Interviewer: The target is an LLM class flavin-dependent oxidoreductase from Actinomycetes, possibly just one domain of it, and the starting binder is a nanobody. Both are numbered sequentially along the chain.
Target sequence: MTPGTVLDAVRAYREAFRPSEVLSEPYVLVSADVVVAADDETARRLASPYGRWVLSIRSGHGAIPFPSPDEAAAHRWTDQERELVADRVSTQFAGVPEAVAEKLGALRRATDADELLITTITHRHADRVRSYELLARAWEKQDW
Starting binder sequence: EVQLVESGGGLVQAGGSLRLSCVASGIKVRNAPMAWYRQPPGNERDWVATILPGEIYYADSVKGRFTVSRDNAKNTLYLQMNSLEPEDTATYYCWDKLDNIWGQGTLVTVSS

Predicted structure:
């Protein structure tokens, strides 16, 4: 993620775009990290370590394993740390399948993205698999 | 310690307007990833809006009627709700995404 918001980056790309033989119009790919669960509280809990994990990456000591929710909750944030991770935490969405699809739709419309790249990370692999399964079902019902 | 306190809820007739406030302490709303959620009676919490530095995303059910704003000097997040409908009846919560902290909520009742 470059400094600034996803929207700022998309605006800059579109303003600078020059048509070519390969691509006559700009093509926008926006990524989003998501966690889907059967209920909203579970989804938010499973997603809660994301900021702490991003902090580990950006602090220069290499990524820690993705923490459990309880491990992540023990961390006390400074203002500098919050600022360091805000952009990535802002593009992570968690919730029940319909709510996440709605948030992704809103992101797509706000950025006018041609494609969304969806990633998921959780402490337990089973939760990651479940998240993709639930999202896939909601995806088929969403008017993109 | 992060604390969020919502206020501004009440009883309003359909078509009316309300402005909710979320006063924060322990974080700065200027750059904090935050959201508004609502919980209709007897239902689970529903997403309303996500607030990012530089952009705000709204649920389709409220887009065009609800507007989020920040007052950094008062460290307060606002939800302006216009053209209210009975289906907007809910307890409204603000949420600090990074700390996973909720306010106590403020009840909005929209009568037909």
């Amino acid at each position: 993620m470059t400094p600034g918001t996803v929207l700022d980056a998309v605006r800059a790309y579109r303003e600078a775009f020059r048509p070519s033989e390969v691509l006559s119009e700009p093509y926008v790919l926006v990524s989003a990290d998501v966690v889907v669960a059967a209920d909203d509280e579970t989804a938010r809990r499973l997603a809660s370590p994301y900021g702490r994990w991003v902090l580990s990456i950006r602090s220069g000591h290499g990524a820690i394993p993705f923490p459990s929710p309880d491990e992540a909750a023990a961390h006390r944030w400074t203002d500098q740390e919050r600022e360091l991770v805000a952009d990535r935490v802002s593009t992570q969405f968690a919730g029940v399948p319909e709510a996440v699809a709605e948030k992704l739709g809103a992101l797509r419309r706000a950025t006018d993205a041609d494609e969304l790249l969806i990633t998921t990370i959780t402490h337990r692999h089973a939760d990651r698999v479940r998240s993709y399964e639930l999202l896939a079902r909601a995806w088929e019902k969403q008017d993109w | 310690e992060v604390q969020l306190v919502e206020s501004g809820g009440g009883l309003v007739q359909a078509g009316g307007s309300l402005r909710l406030s979320c006063v924060a302490s322990g974080i700065k709303v200027r750059n904090a990833p935050m959201a508004w959620y609502r919980q209709p009676p007897g239902n689970e919490r529903d997403w309303v809006a996500t607030i990012l530095p530089g952009e705000i995303y709204y649920a389709d059910s409220v887009k065009g009627r609800f507007t989020v704003s920040r007052d950094n000097a008062k460290n307060t997040l606002y939800l302006q709700m216009n053209s209210l409908e009975p289906e907007d009846t809910a307890t409204y919560y603000c949420w600090d995404k990074l700390d996973n902290i909720w306010g106590q909520g403020t009840l909005v009742t929209v009568s037909s």
What does the site look like?

Designer: It is mostly helical, with charge around a greasy patch. The target's Trp77, Val85 and Val89 form the patch, and the binder's Leu98, in CDR3, sits on it. Around it, the binder's Asp99 pairs with the target's Arg82, and the binder's Lys28, in CDR1, pairs with Asp79. Further along, binder residues Trp47, Tyr57 and Asp60 lie against the helix that carries Lys103, Ala106 and Arg109. These structures, and every outcome we discuss, are computed from modelled interfaces; none of it has been measured in an experiment.

Interviewer: Trial 1 is Y57D, in CDR2. Tyr57 packs against the target's Ala106, Leu107 and Ala110. Should I prioritize Y57D when choosing which binders to make?

Designer: Yes, prioritize it; binding is predicted to rise, and Y57D joins the running best. Asp57 makes no steady contact of its own, while the binder's Glu55 gains a hydrogen bond to the backbone of the target's Gly4. Asp may suit the positive charge of nearby Lys103, but the contacts don't settle it.

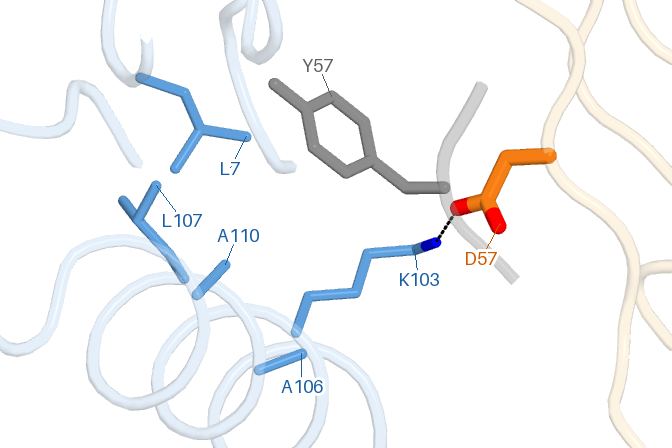
Close-up of Y57D, old side chain gray and new one orange, with target residues Leu7, Lys103, Ala106, Leu107 and Ala110 in blue. Throughout, dashed lines are the polar contacts of just the one model drawn; the text counts only contacts that most of the models share.

Interviewer: Trial 2 is D57E/K97R. Asp57 has no steady contact. Lys97, in CDR3, hydrogen-bonds to the backbone of the target's Val89 and Gln92 and packs on Val89. Real talk, is the pair bad news for binding?

Designer: Yes, binding is predicted to suffer, so neither mutation is kept. The model places neither new side chain with confidence. Both swaps preserve charge, so size is the likelier problem, though the trial can't say at which position.

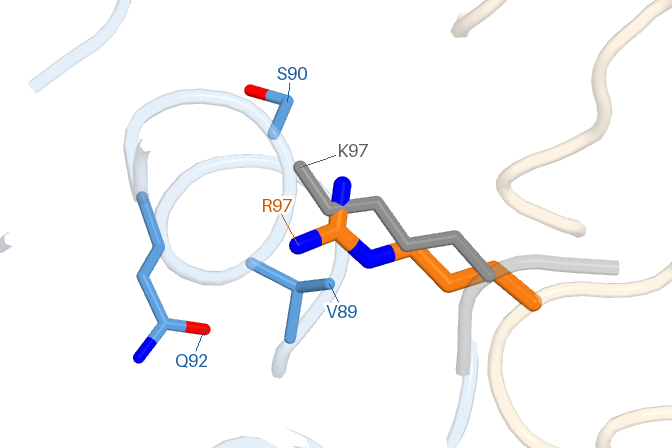
Close-up of K97R with target residues Val89, Ser90 and Gln92.

Interviewer: Trial 3 is L98W. Leu98 packs on the target's Trp77, Arg82, Val85 and Val89. Is the L98W variant better, worse, or the same as the running best for binding the target?

Designer: Much worse, by prediction, and the running best stands. Trp98 has no reliable modelled position. Trp is greasy too, so polarity isn't the issue; its bulk probably is.

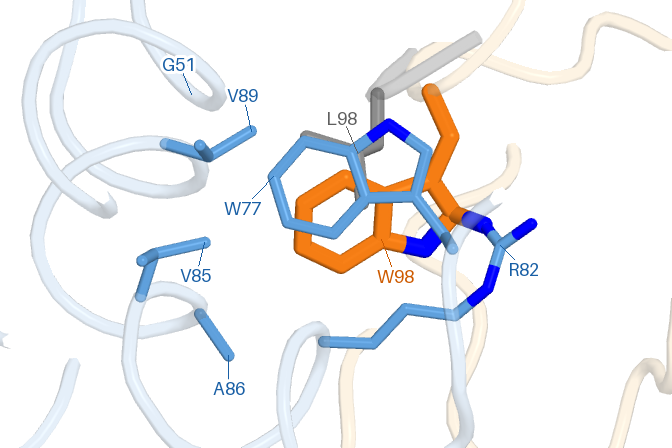
Close-up of L98W with target residues Gly51, Trp77, Arg82, Val85, Ala86 and Val89.

Interviewer: Trial 4 is P53W, in CDR2. Pro53 makes only slight contact with the target's Ser90. What happens to affinity for the target when P53W is introduced?

Designer: Affinity is predicted to fall sharply, and Pro53 stays. The modelled placement of Trp53 is too uncertain to read contacts from. A large aromatic ring may simply be too big where the small proline only grazes the surface.

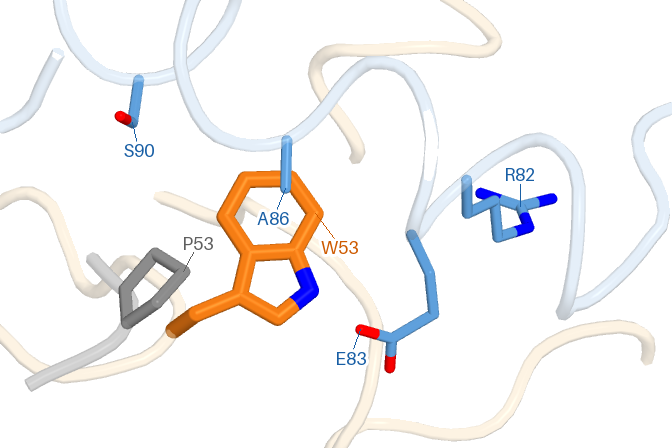
Close-up of P53W with target residues Arg82, Glu83, Ala86 and Ser90.

Interviewer: Trial 5 is K97Q, on its own this time. Lys97 still holds the backbone of Val89 and Gln92 and packs on Val89. Say we engineer K97Q into the binder. Gain, loss, or no real change?

Designer: A large predicted loss, so Lys97 stays. Gln97 can't be placed with confidence. Gln is polar but neutral and shorter, so it probably can't replace lysine's charge and reach.

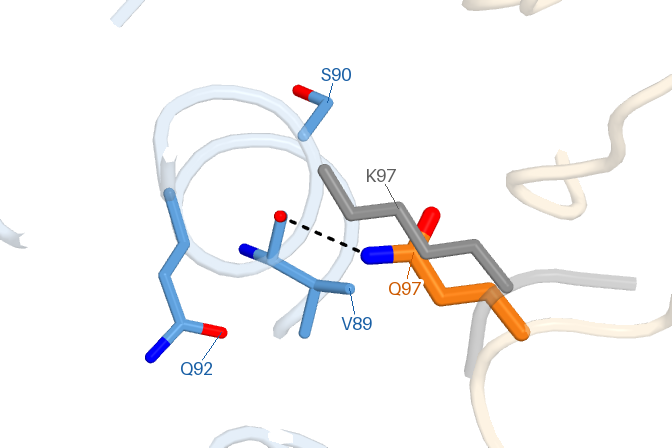
Close-up of K97Q with target residues Val89, Ser90 and Gln92.

Interviewer: Trial 6 is E55G/K97A. Glu55, in CDR2, packs on the target's Pro3 and hydrogen-bonds to the backbone of Gly4; Lys97 has the contacts we just covered. Does this variant gain or lose affinity compared with the running best?

Designer: It is predicted to lose a great deal of affinity, and both mutations are dropped. Neither new residue has a dependable position in the model. Gly and Ala can't supply the charged, hydrogen-bonding side chains they replace. K97Q alone already costs a lot, so losing Lys97 could explain much of this, but the share due to Glu55 is unknown.

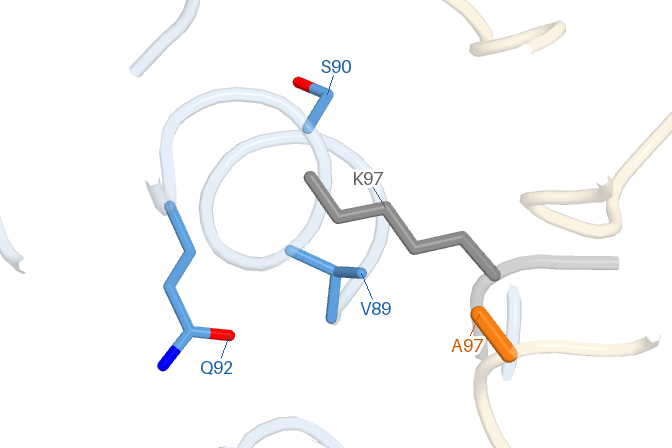
Close-up of K97A with target residues Val89, Ser90 and Gln92.

Interviewer: Trial 7 is E55M/L98E. Glu55 touches Pro3 and the backbone of Gly4, and Leu98 covers Trp77, Arg82, Val85 and Val89. Is this a pair to prioritize?

Designer: No, deprioritize it; binding is predicted to fall steeply, and the running best is unchanged. Both new side chains are poorly defined in the model. The pair removes a charge at 55 and puts one into the greasy patch at 98. Either could hurt, and nothing here separates them.

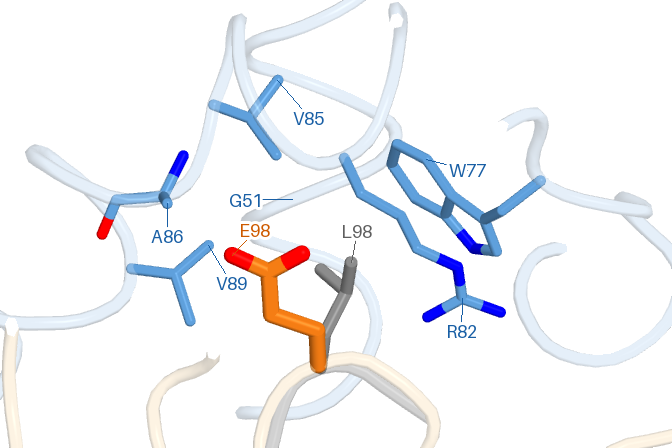
Close-up of L98E, laid onto the earlier design's pose, with target residues Gly51, Trp77, Arg82, Val85, Ala86 and Val89.

Interviewer: Trial 8 is D99N, in CDR3. Asp99 forms a salt bridge with the target's Arg82. Is D99N bad news for binding?

Designer: Yes, the prediction is weaker binding, and Asp99 stays. Asn99 has no confident placement. It is nearly the same size as Asp but uncharged, so the likely cost is the lost charge pairing with Arg82.

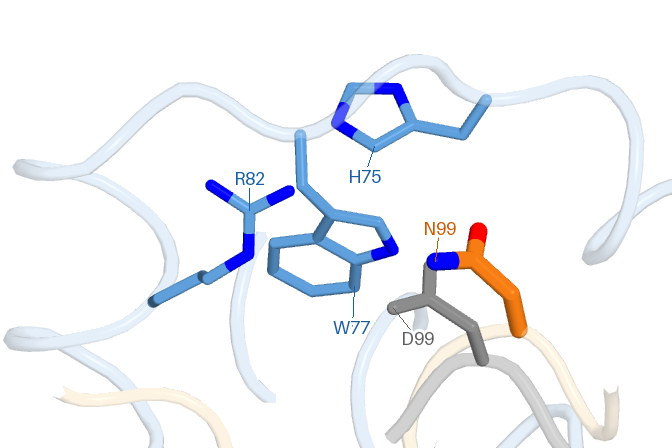
Close-up of D99N with target residues His75, Trp77 and Arg82.

Interviewer: Trial 9 is E55Q. It tests Glu55 alone, with its packing on Pro3 and its hydrogen bond to the backbone of Gly4. Better, worse, or the same as the running best?

Designer: Worse, according to the prediction, so Glu55 stays. Gln55 still packs on Pro3, but the hydrogen bond to Gly4 is gone. Since the two side chains are so similar in size, the negative charge probably matters here.

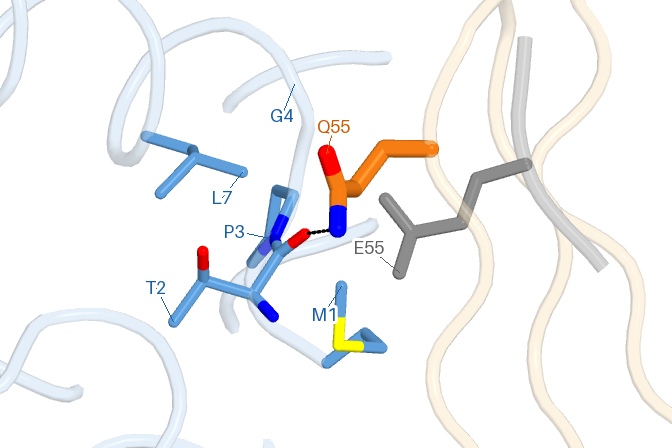
Close-up of E55Q with target residues Met1, Thr2, Pro3, Gly4 and Leu7.

Interviewer: Trial 10 is P33G/K97Q. Pro33, in CDR1, packs on the target's Ala86 and Val89; Lys97 packs on Val89 too and bonds to the backbone there and at Gln92. What happens to affinity?

Designer: A steep drop is predicted, and neither mutation is carried forward. The model is unsure of both new residues. K97Q is just as poor a prospect alone, so this says little about P33G, although Gly does give up proline's greasy surface.

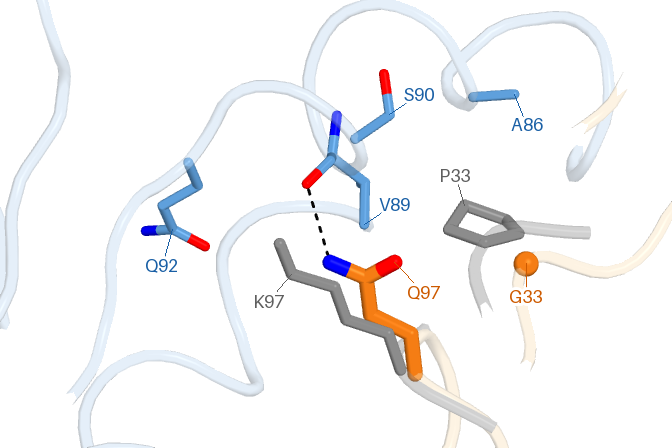
Close-up of K97Q and P33G with target residues Ala86, Val89, Ser90 and Gln92.

Interviewer: Trial 11 is W95Y, in CDR3. Trp95 packs on the target's Arg44. Gain, loss, or no real change in binding?

Designer: A predicted gain, and W95Y joins Y57D in the running best. Tyr95 still packs on Arg44. In CDR2, Leu52 now also reaches the target's Pro3 and Thr91, and Pro53 reaches Asp87. A smaller aromatic ring may keep the Arg44 contact while letting the rest settle closer, but that is a guess.

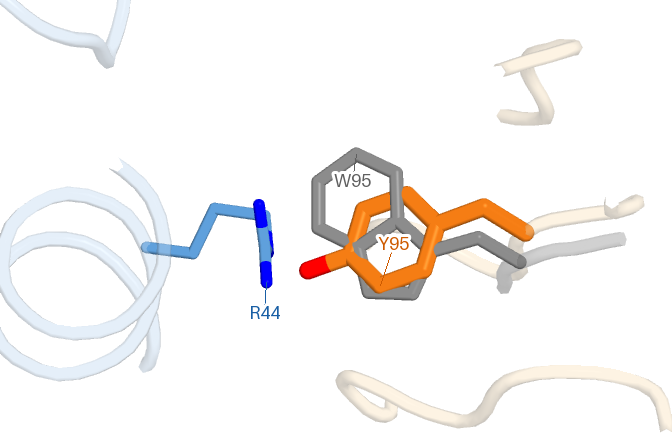
Close-up of W95Y with target residue Arg44.

Interviewer: Trial 12 is N31S/D57Y. Asn31, in CDR1, hydrogen-bonds to and packs on the target's Glu83, while Asp57 makes only slight contact with Lys103. Does this variant gain or lose affinity compared with the running best?

Designer: It is predicted to lose affinity, so Asn31 and Asp57 stay. Tyr57 packs on Pro3, Ala106, Leu107 and Ala110, and binder residues Tyr37, Trp47 and Asp60 gain contacts with Lys103 or Glu102. Against that, Ser31 loses its hold on Glu83, and Lys28 and Leu52 lose some packing. More contacts at 57 don't mean better predicted binding, which agrees with trial 1, but the two mutations aren't separated.

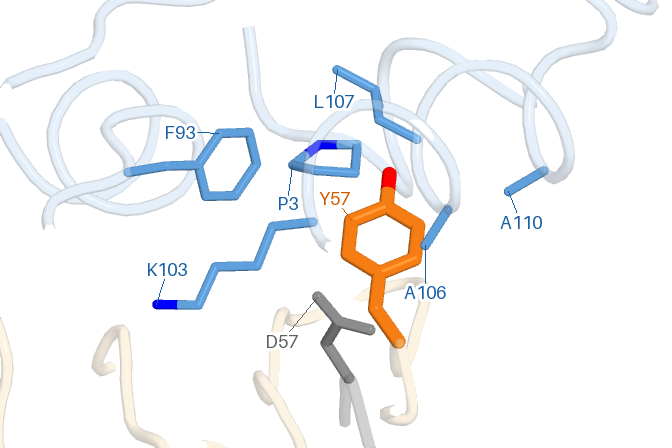
Close-up of D57Y with target residues Pro3, Phe93, Lys103, Ala106, Leu107 and Ala110.

Interviewer: Trial 13 is N31V/D99E. Asn31 bonds to and packs on Glu83, and Asp99 pairs with Arg82. Should I prioritize this one?

Designer: Yes, prioritize it; binding is predicted to improve, and both mutations enter the running best. Val31 gives up the hydrogen bond but still packs on Glu83. Glu99 keeps the salt bridge with Arg82 and adds packing on Trp77. The longer acid probably helps by touching both, though Val31's share can't be isolated.

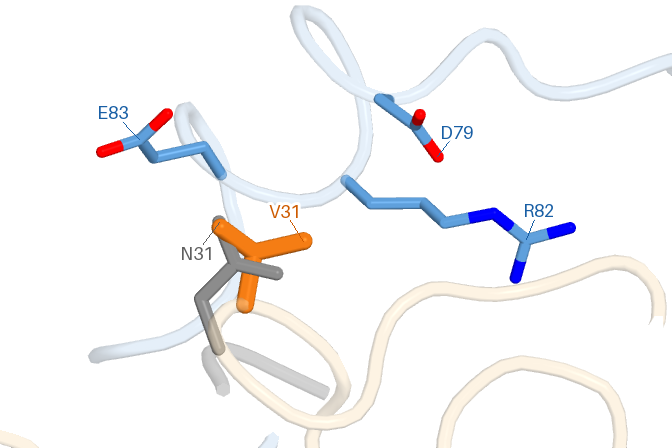
Close-up of N31V with target residues Asp79, Arg82 and Glu83.

Interviewer: Trial 14 is E55D/N100Q. Glu55 now hydrogen-bonds to the target's Thr2 as well as the backbone of Gly4, and packs on Thr2 and Pro3. Asn100, in CDR3, only brushes Arg44 and Arg45. Is the pair bad news?

Designer: Yes, weaker binding is predicted, and the running best stands. Gln100 gains a hydrogen bond to the target's Ser48 and packs on Ser48 and Ala73, but Asp55 loses all its steady contacts. Lys97 also loses its bond to the backbone of Gln92, and Trp47 its packing on Phe93. Asp keeps the charge but is shorter, so reach at 55 is the likelier problem, not a proven one.

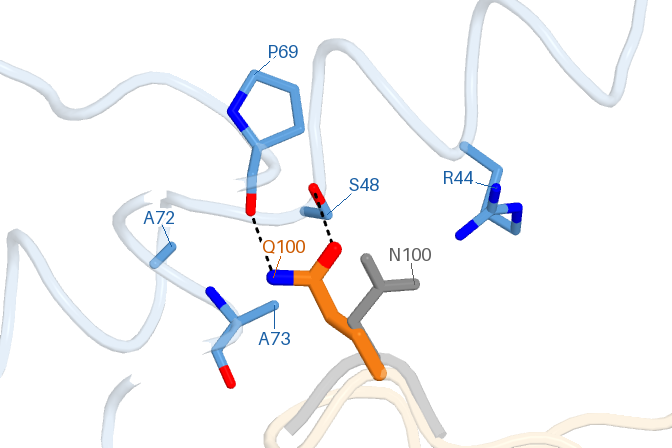
Close-up of N100Q, with the old binder laid onto the new pose, and target residues Arg44, Ser48, Pro69, Ala72 and Ala73.

Interviewer: Trial 15 is K28H/E55L. Lys28 packs on and pairs with Asp79, and Glu55 holds Thr2, Pro3 and the backbone of Gly4. Better, worse, or the same?

Designer: Much worse, by prediction, and both mutations are left out. His28 still hydrogen-bonds to Asp79 but loses the salt bridge. Leu55 packs only on Thr2, with no hydrogen bonds. Leu52 and Trp47 lose packing, and Ile51 loses its backbone hydrogen bond to Ser90. Leu can't replace the polar, charged role of Glu, but the blame can't be divided between the two positions.

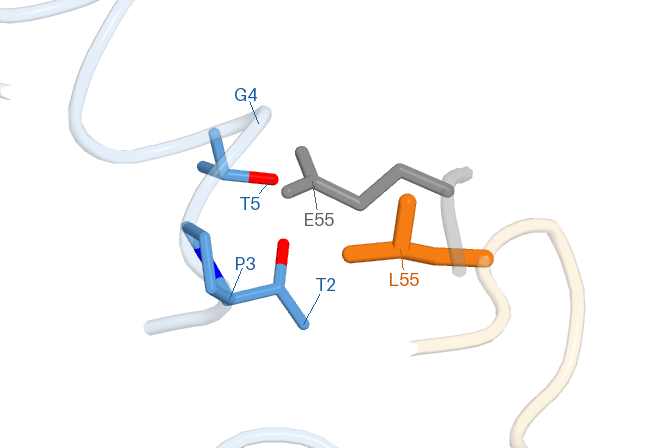
Close-up of E55L with target residues Thr2, Pro3, Gly4 and Thr5.

Interviewer: Which design is the overall best, then?

Designer: The one from trial 13, carrying Y57D/W95Y/N31V/D99E. It is predicted to bind far better than the start, from a modelled interface of moderate confidence. In it, Asp57 now forms a salt bridge with the target's Lys103.
Final binder sequence: EVQLVESGGGLVQAGGSLRLSCVASGIKVRVAPMAWYRQPPGNERDWVATILPGEIDYADSVKGRFTVSRDNAKNTLYLQMNSLEPEDTATYYCYDKLENIWGQGTLVTVSS

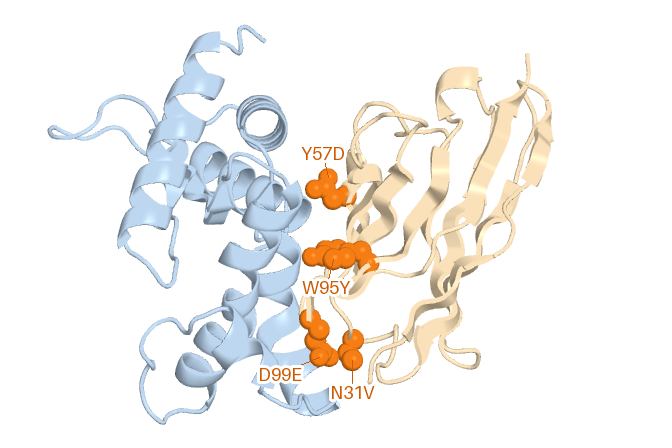
The whole final complex, target pale blue and binder pale orange, with side chains that differ from the start as orange spheres.

Interviewer: What does this target want from a binder?

Designer: The predictions favor a snug greasy contact ringed by well-matched charges. At 98, keep Leu on the patch of Trp77, Val85 and Val89; Trp alone is predicted to be very costly, and Glu fails in a pair. At 97, keep Lys: Gln alone is a large predicted loss, and Ala and Arg appear only in losing pairs.

At 99, use an acid to meet Arg82. Asn is predicted to be worse, and Glu looks promising, though it arrives together with Val31. At 55, keep Glu, for both charge and length: Gln alone is predicted to weaken binding, and Gly, Met, Asp and Leu all sit in losing pairs.

At 57, Asp is favored over Tyr, despite Tyr's larger contact area. At 95, Tyr is favored over Trp against Arg44. At 53, avoid Trp. The evidence is thinner at 28, 31 and 33, where every mutation comes with another. Keeping Lys28 opposite Asp79, Val31 against Glu83 and Pro33 on Ala86 and Val89 is sensible, not demonstrated.

The broader lesson is to judge a mutation by whether its size and charge fit the spot, not by how many contacts it adds.